Engineer: This site offers few side chains to grip. Much of it is glycine and proline in loops, beside a strand carrying Ile139, Cys140, Gly144 and Ile146, with charges at Asp151, Lys154 and Arg163. A binder has to fit closely against small, mostly nonpolar surfaces and satisfy exposed backbone polar groups. The target is a Rieske domain-containing protein from Deinococcus, of a family that holds an iron-sulfur cluster through cysteines and histidines. The binder is a nanobody, and each chain is numbered sequentially.

Target sequence: MNETNTNRRHFLKLTAATGAAVGLASTVGRAGAQAAASPAKPGDLLIYQDGAKKGQPVKLADLKVGVAVWAAVADPATKQPRDAAKGGVVIVKLASGKVKASSKPNALGDVVAYSALCTHQGCPTKEIGSLGQGKGNIICTCHGSIFDPGDNAKVLGGPAPRRLAALPLKKDDSGQLVAKAAFTGKVGS

Starting nanobody, the first parent sequence: QVQLVESGGGLVQAGGSLRLSCAASGIISSVTQMGWYRQAPGKERELVAGIFLKGGSTYYADSVKGRFTISRDNAKNTVYLQMNSLKPEDTAVYYCAALDLGSGIYFYWGQGTQVTVSS

Computed backbone of the complex, before any changes:
């Protein structure tokens, strides 16, 4: 096998794949995993990251209004979390009628999910505040960013420069929450 | 138990400058950041600029970067907003804010100062 000829043919395939990056988009991206910044896939399970149910799939029926759940995004076949470096999601069930139009495309009824990585510097956004202007909102306790879970995680205050990326939700036949699509935008800082 | 008093607002022509001041008093030992937010009629309050009291790093809304500068007197509990190259769309009530990161997240707000930029 001629190294130069292999390199030209492989280079031409990469050049054509650059023009047809569509055909190889799944793999040759490109440091593309970082450029894509959205490793969640449709059908991925949401798995509790803490609490008494850690490691179990999140079920729609187990969610309580106003009680945040911090979940990993996991391979549906193995139920093993994908690389936790992306921080997972915060899942919030809102009171009836509190999901605004901006959130409805990504919601499952009254349930929404957002990246648990703050857009300021990547600190955890995994909880709902109980005091002050953080009450009822997703909070980042590192620097005090506040996000409105009913309005597509819009920033209400603090240094975060962007809303949290939403994870579009659906449920499977067993009532488990799953990703309907990839994150709607850039995750983290 | 944090009081914030803004000053320095007024009427200015487009392209002009204003400097806002915010003096903080009261129980401020847990305040970690101070900043400026603004609200135009019929619009939601939005971030303008903020500064961390430890270390002094700053952050800005994209709409004001390069035109506005937040600063702080190290010896005083006062922050300043230098507003240059003002535009009519900068017309708003400007609120000083102080952020307390205690057991919850709590913002203290001043009463606001009007900035009007005429074309």
């Amino acid at each position: 096998m001629n190294e130069t000829n292999t390199n030209r043919r492989h280079f031409l395939k990469l050049t054509a794949a650059t023009g047809a990056a569509v055909g190889l988009a799944s793999t040759v991206g490109r440091a593309g995993a970082q450029a894509a910044a959205s490793p969640a896939k449709p059908g991925d399970l949401l798995i509790y990251q803490d609490g008494a149910k850690k490691g179990q799939p999140v079920k729609l029926a187990d969610l309580k209004v106003g009680v945040a759940v911090w979940a990993a995004v996991a391979d549906p076949a193995t139920k093993q979390p994908r690389d936790a470096a992306k921080g997972g999601v915060v899942i919030v069930k809102l009171a009836s009628g509190k999901v605004k139009a901006s959130s409805k495309p990504n919601a499952l009824g009254d349930v929404v999910a957002y990246s648990a990585l703050c857009t300021h510097q990547g600190c955890p956004t995994k909880e709902i505040g109980s005091l002050g202007q953080g009450k009822g909102n997703i909070i980042c306790t590192c620097h005090g960013s506040i996000f409105d879970p009913g309005d597509n995680a819009k920033v209400l205050g603090g240094p975060a420069p962007r809303r949290l990326a939403a994870l579009p939700l659906k449920k499977d036949d067993s009532g488990q929450l799953v990703a309907k699509a990839a994150f709607t935008g850039k995750v983290g800082s | 138990q944090v009081q914030l008093v803004e000053s320095g607002g007024g009427l200015v022509q487009a392209g002009g400058s204003l400097r806002l001041s915010c003096a903080a008093s009261g129980i401020i030992s847990s305040v970690t950041q101070m900043g400026w937010y603004r609200q135009a009629p019929g619009k939601e309050r939005e971030l303008v600029a903020g500064i961390f009291l430890k270390g002094g790093s700053t952050y800005y809304a994209d709409s004001v970067k390069g035109r506005f500068t937040i600063s702080r007197d190290n010896a005083k509990n006062t922050v300043y907003l230098q507003m240059n190259s003002l535009k009519p769309e900068d017309t708003a009530v400007y609120y000083c804010a102080a952020l307390d990161l205690g057991s919850g997240i709590y913002f203290y707000w001043g009463q606001g100062t009007q900035v009007t930029v005429s074309s």

Analyst: All structures and effects discussed here are computed, judged at the modelled interface, and not measured.

Engineer: Start in CDR1 of the binder, with Q33S. What happens?

Analyst: Predicted binding is weaker, so the parent sequence stays. Gln33's side chain hydrogen-bonds to the backbone of target His143, whereas Ser33 isn't placed reliably. The shorter side chain probably can't keep that polar contact.

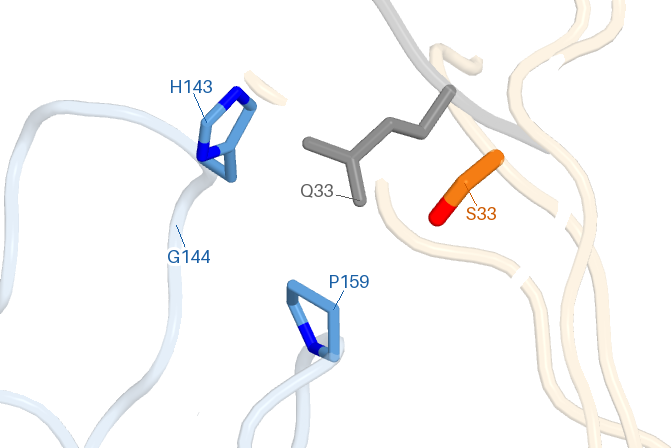
Q33S near target residues His143, Gly144 and Pro159, with the old side chain gray, the new one orange and the target blue. These views use one predicted model apiece and draw its polar contacts as dashes; the description keeps to bonds found in a majority of the models.

Engineer: Next, F107L, late in CDR3.

Analyst: This change is predicted to boost binding, and the mutant becomes the parent sequence. Phe107 lies against target Gln133, Ile146 and Gly157, while Leu107 keeps only Gln133. The contact list alone doesn't explain the gain; a smaller nonpolar side chain may simply be less crowded here.

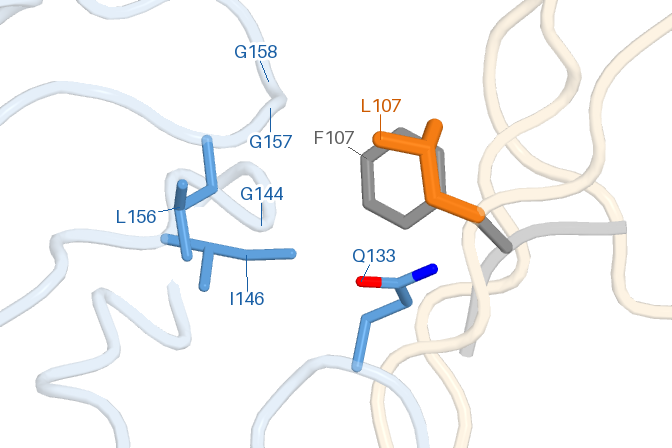
F107L, shown with target residues Gln133, Gly144, Ile146, Leu156, Gly157 and Gly158.

Engineer: Also in CDR3, what about G104T?

Analyst: The modelled interface deteriorates sharply, and the change is dropped. Gly104 pairs backbone to backbone with target Gly134; Thr104 has no dependable position. Glycine has no side chain, so the added bulk probably disturbs a close approach.

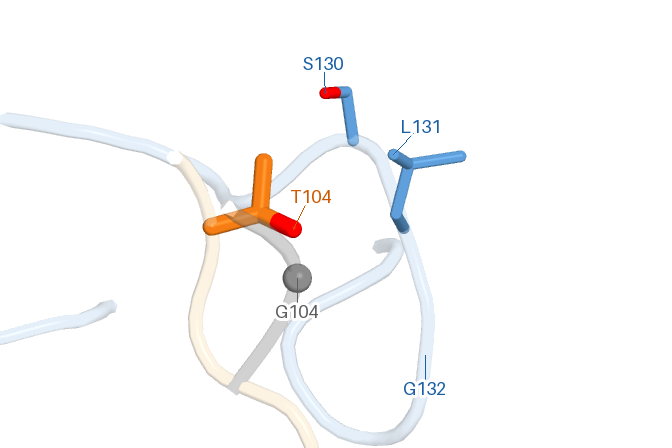
G104T beside target residues Ser130, Leu131 and Gly132.

Engineer: One residue along, I105Y.

Analyst: Predicted binding is far stronger, and Tyr105 enters the parent sequence. Like Ile105, it bonds through its backbone to target Gln133 and rests against Ile139, Gly144 and Ile146. Its side chain adds a hydrogen bond to the backbone of Cys140, and this joining of nonpolar and polar contact likely accounts for the gain. Elsewhere, the binder's Glu44 trades its salt bridge with Lys154 for one with Arg163, and Leu47 reaches Pro159.

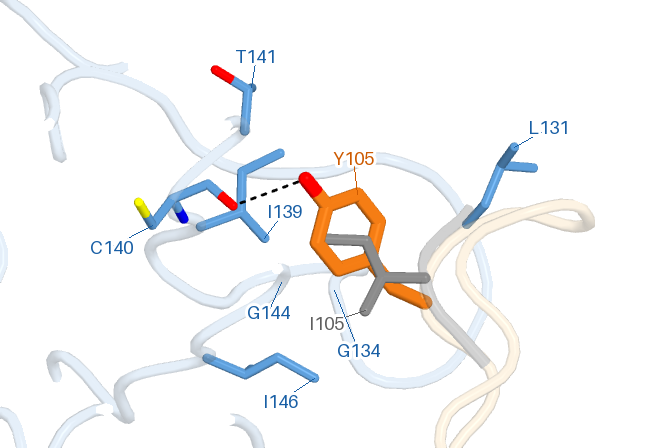
I105Y among target residues Leu131, Gly134, Ile139, Cys140, Thr141, Gly144 and Ile146.

Engineer: Now a CDR3 pair, L99Y + L107Q.

Analyst: This mutant is predicted to diminish binding severely, and the parent sequence stands. Leu99 touches target Gly144 and Leu107 touches Gln133; neither replacement is placed with confidence. Larger bulk at 99 or polarity at 107 could be responsible, but the pair can't separate them.

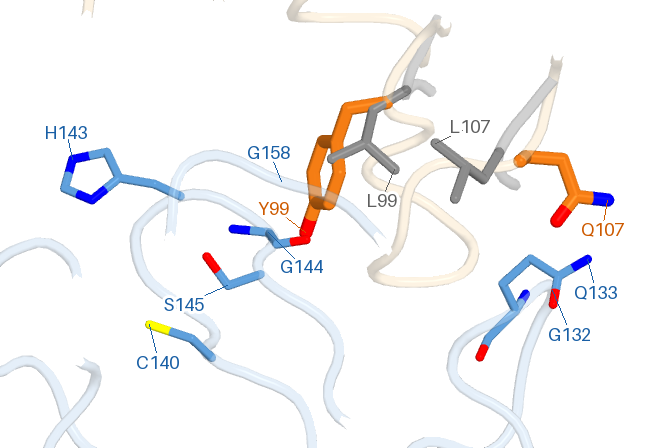
L99Y + L107Q laid onto the earlier design's pose, with target residues Gly132, Gln133, Cys140, His143, Gly144, Ser145 and Gly158.

Engineer: And L101E + G104V, again in CDR3?

Analyst: The modelled interface deteriorates badly, so neither change is kept. Leu101 sits against target His143 and Gly144, and Gly104 only grazes Leu131 and Gly132. Both new residues lack a trustworthy placement. A charge replacing a nonpolar side chain is one likely cost, though Val104 may share the blame.

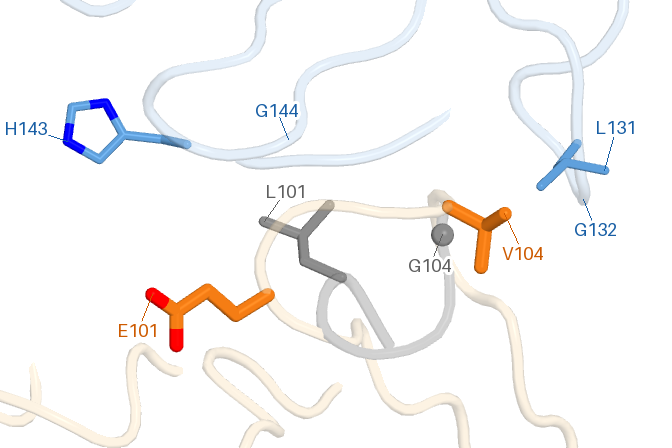
G104V and L101E near target residues Leu131, Gly132, His143 and Gly144.

Engineer: In CDR2, Y59V removes an aromatic ring.

Analyst: Predicted binding is much weaker, and Tyr59 remains. Both residues touch target Pro159, so the listed contacts don't explain the size of the loss. Valine's smaller, non-aromatic surface may cover the proline less well.

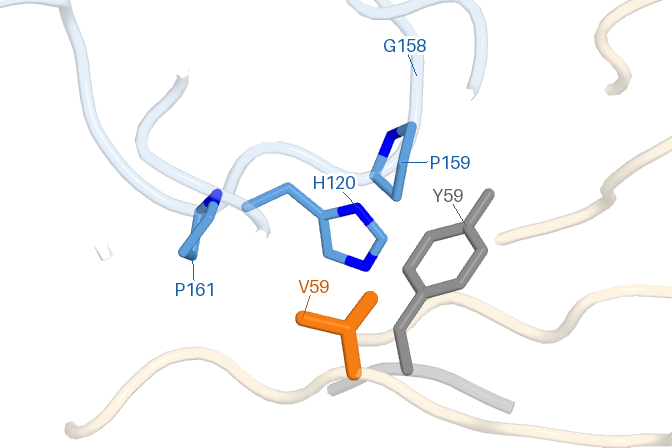
Y59V with target residues His120, Gly158, Pro159 and Pro161.

Engineer: Q33N + L101F changes CDR1 and CDR3 together.

Analyst: The modelled interface improves, and both changes join the parent sequence. Asn33 loses Gln33's hydrogen bond to the backbone of target His143 and only brushes His143 and Pro159. Phe101 spreads over Thr141, Cys142, His143 and Gly144, where Leu101 met only the last two. That wider aromatic contact may outweigh the lost bond, but neither change is tested alone. Binder residues Leu47 and Phe52 also gain contacts, with Pro161 and with His120 and Pro159 respectively.

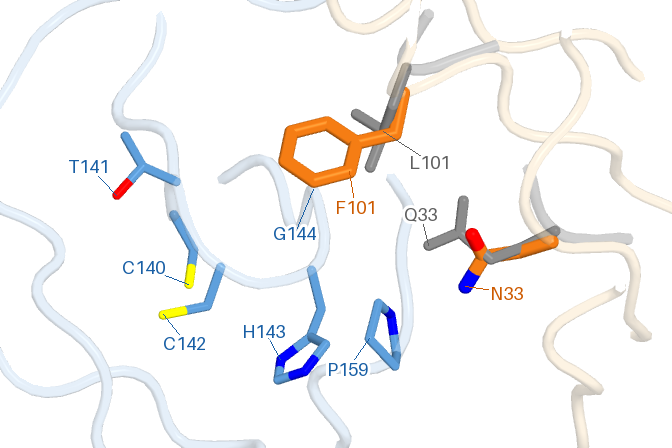
L101F and Q33N around target residues Cys140, Thr141, Cys142, His143, Gly144 and Pro159.

Engineer: Back to CDR2 for F52R.

Analyst: It is predicted to diminish binding heavily, and Phe52 stays. Phe52 covers target His120, His143 and Pro159, while Arg52 makes only slight contact with His143. The binder's Tyr37 also loses Gly157. A charged, flexible side chain is probably a poor substitute for an aromatic face here.

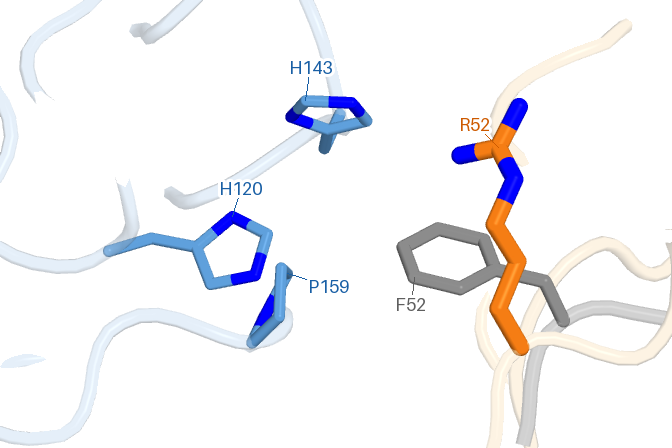
F52R near target residues His120, His143 and Pro159.

Engineer: Y59W + Y106S swaps one aromatic for another in CDR2 and removes one in CDR3.

Analyst: Predicted binding falls a long way, leaving the parent sequence as it is. Tyr59 contacts target Pro159 and Tyr106 contacts Gly132; the model settles neither Trp59 nor Ser106. Losing the ring at 106 may matter, but tryptophan's extra bulk at 59 could too.

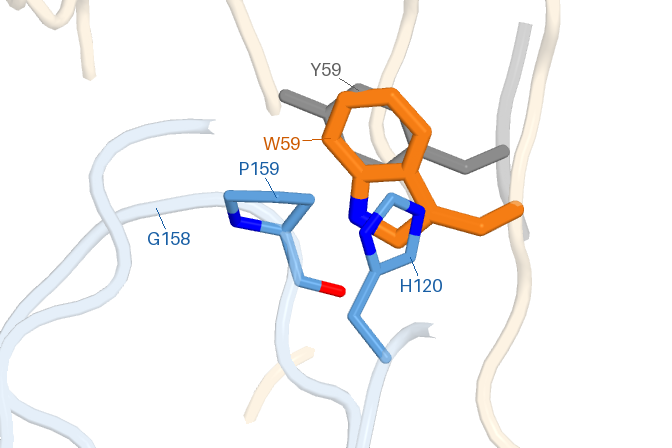
The Y59W change, with target residues His120, Gly158 and Pro159.

Engineer: What of L99F + Y105P in CDR3?

Analyst: The modelled interface is far poorer, and both changes are rejected. Leu99 rests on target Gly144. Tyr105 bonds to the backbones of Gln133 and Cys140 and lies along Gly134, Ile139, Gly144 and Ile146. Neither new residue has a reliable position. Proline lacks both tyrosine's hydroxyl and a backbone N-H, a plausible cause, though Phe99 may contribute.

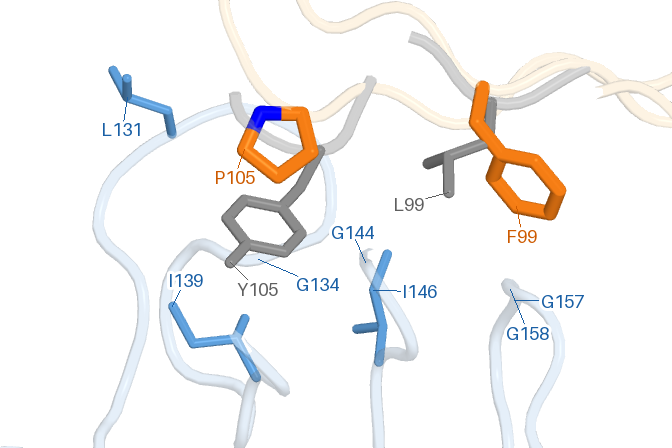
Y105P and L99F laid onto the earlier design's pose, beside target residues Leu131, Gly134, Ile139, Gly144, Ile146, Gly157 and Gly158.

Engineer: F101L + G104D restores an earlier leucine and puts an acid at 104.

Analyst: Predicted binding is far weaker, and the parent sequence is retained. Phe101 covers target residues Thr141 through Gly144, and Gly104 skims Leu131 and Gly132; the replacements can't be positioned confidently. A charged side chain where glycine had none is a likely problem, but the lost ring at 101 may also count.

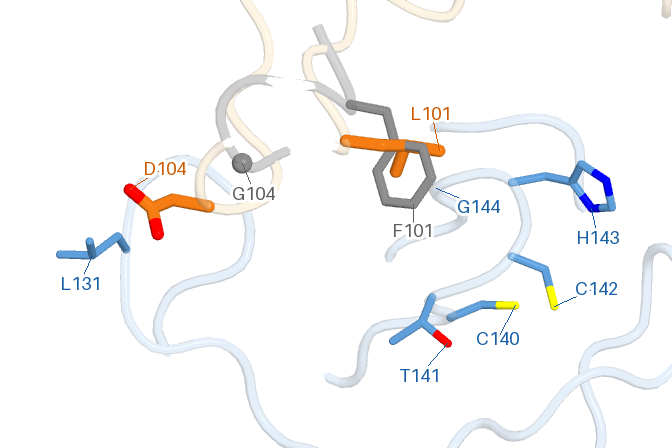
F101L and G104D with target residues Leu131, Cys140, Thr141, Cys142, His143 and Gly144.

Engineer: Then S103N + Y105D, in the same loop.

Analyst: The pair is predicted to diminish binding drastically, so it isn't carried forward. Ser103 has only marginal contact with target Leu131, while Tyr105 holds its broad nonpolar and backbone contacts. Neither Asn103 nor Asp105 is modelled with confidence. Asp105 probably hurts by placing a charge beside Ile139 and Ile146, though Asn103's share is unknown.

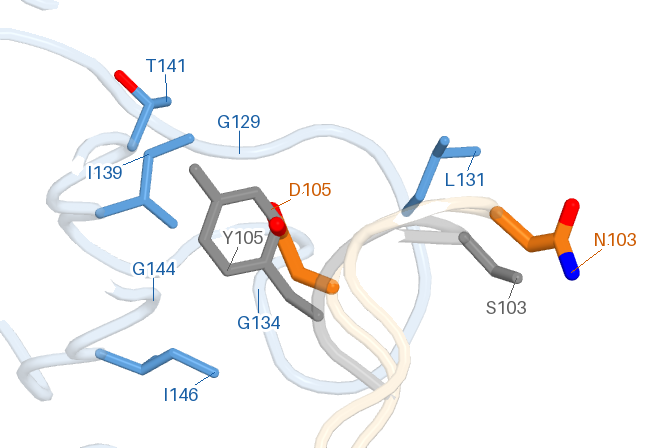
Y105D and S103N near target residues Gly129, Leu131, Gly134, Ile139, Thr141, Gly144 and Ile146.

Engineer: S103T tests that neighbor alone.

Analyst: Predicted binding is essentially unchanged, and the parent sequence keeps Ser103. Either residue just grazes target Leu131, and both are small and polar, which fits the flat result. The binder's Tyr37 loses its contact with Gly157, at no clear predicted cost.

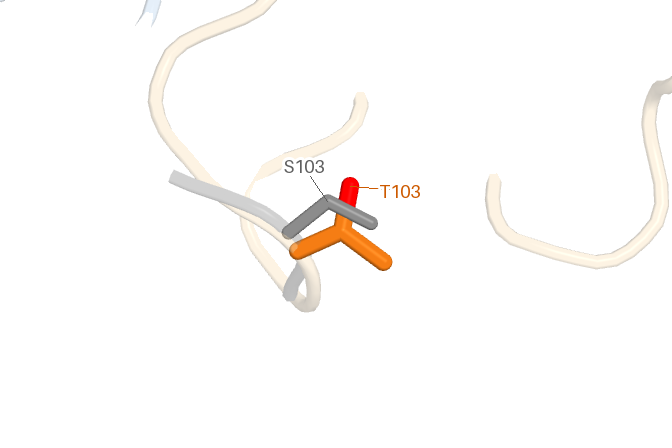
S103T in the binder, with no target residue close enough to be drawn.

Engineer: F101L + Y105I returns two CDR3 positions to their starting residues.

Analyst: The modelled interface deteriorates greatly, and the parent sequence holds. Phe101's contacts with target residues 141 to 144 and Tyr105's with Gln133, Cys140 and the nearby strand give way to two residues without dependable placement. Less aromatic surface and a missing hydroxyl likely both count, in unknown proportion.

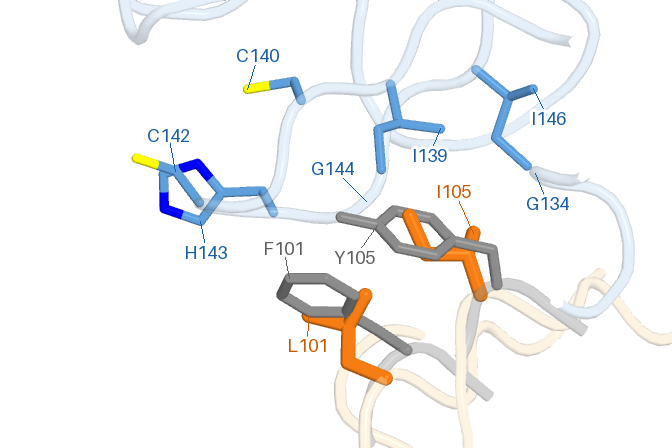
Y105I and F101L, with target residues Gly134, Ile139, Cys140, Cys142, His143, Gly144 and Ile146.

Engineer: Y105A takes that position by itself.

Analyst: It is predicted to diminish binding very strongly, and Tyr105 stays. Ala105 has only faint contact with target Leu131, Gly132 and Gly134; the hydrogen bonds to Gln133 and Cys140 disappear, as does the packing against Ile139, Gly144 and Ile146. Alanine is probably too small to fill the space. New salt bridges from the binder's Glu44 to Lys100 and Lys154 don't rescue the prediction.

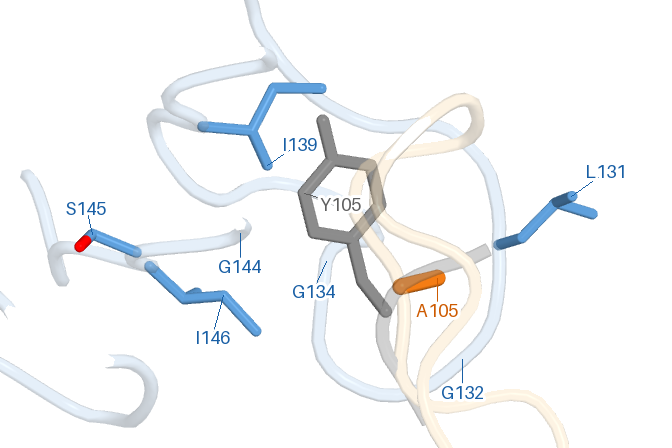
Y105A among target residues Leu131, Gly132, Gly134, Ile139, Gly144, Ser145 and Ile146.

Engineer: T32N + D100I touches CDR1 and CDR3.

Analyst: Predicted binding is stronger, and both changes enter the parent sequence. None of the old or new residues has a steady target contact, so any benefit must be indirect. Tyr105 gains a backbone pairing with target Leu131, but Phe101 loses Thr141 and Leu107 loses Gln133. These mixed shifts don't explain the gain or show which change supplies it.

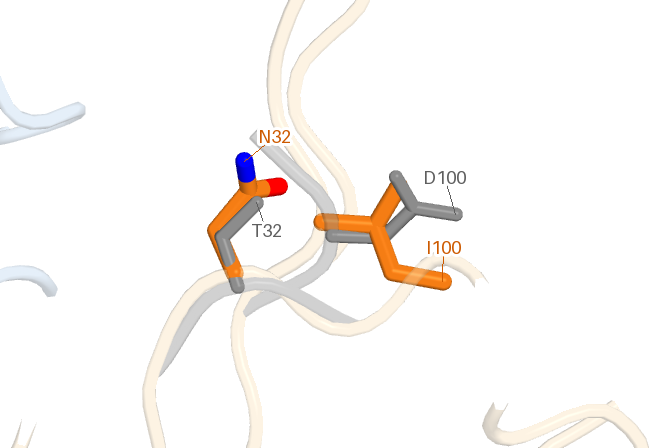
T32N and D100I in the binder, with no target residue close enough to be drawn.

Engineer: And L99G + Y106L, in CDR3?

Analyst: The modelled interface becomes far worse, and the parent sequence is unchanged. Leu99 touches target Gly144 and Tyr106 touches Gly132, but neither Gly99 nor Leu106 is placed reliably. Lost side-chain surface at 99 is a reasonable suspect, as is the lost aromatic at 106.

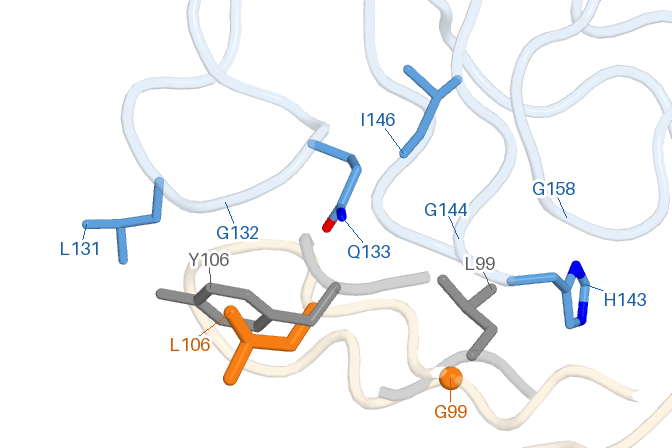
Y106L and L99G near target residues Leu131, Gly132, Gln133, His143, Gly144, Ile146 and Gly158.

Engineer: Which sequence does that leave as the overall best?

Analyst: The T32N + D100I mutant, which also carries F107L, I105Y, Q33N and L101F. Its predicted binding is far stronger than the starting design's.

Final nanobody: QVQLVESGGGLVQAGGSLRLSCAASGIISSVNNMGWYRQAPGKERELVAGIFLKGGSTYYADSVKGRFTISRDNAKNTVYLQMNSLKPEDTAVYYCAALIFGSGYYLYWGQGTQVTVSS

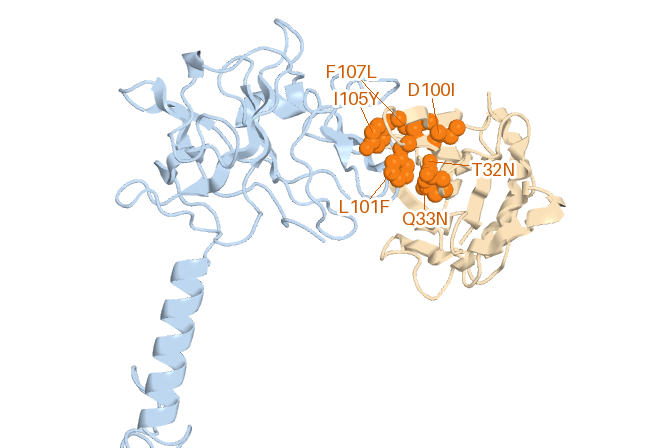
The whole final complex, with the target pale blue, the binder pale orange and the side chains that differ from the start as orange spheres.

Engineer: What does this target want from a binder?

Analyst: The predictions favor an aromatic-rich CDR3 set closely against the glycine-rich loops and the strand. Position 105 has the clearest case: tyrosine joins nonpolar contact to backbone hydrogen bonding, isoleucine is weaker, and alanine fails alone. Proline and aspartate fail only within pairs. Phenylalanine at 101 looks favorable beside His143 and Gly144, though it is never isolated.

Position 104 favors glycine; threonine fails alone, and valine and aspartate fail in pairs. Leucine suits 107 better than phenylalanine. Keeping Leu99 and Tyr106 is prudent, but their replacements are tested only in combinations.

In CDR2, Phe52 and Tyr59 supply aromatic surface around Pro159. Arginine at 52 and valine at 59 are predicted to be costly, and tryptophan at 59 fares badly within a pair. At 33, serine is worse than glutamine, while asparagine's own effect is unresolved. Position 103 tolerates serine or threonine, and the gain from changing 32 and 100 remains unexplained.

At the edge, the framework's Glu44 pairs with Arg163, Leu47 meets the prolines, and Tyr37 and Arg45 bond to loop backbone. None of these four is varied, so keeping them is a cautious choice. Above all, avoid charge or lost bulk at the nonpolar contacts, and avoid added side chains at Gly104.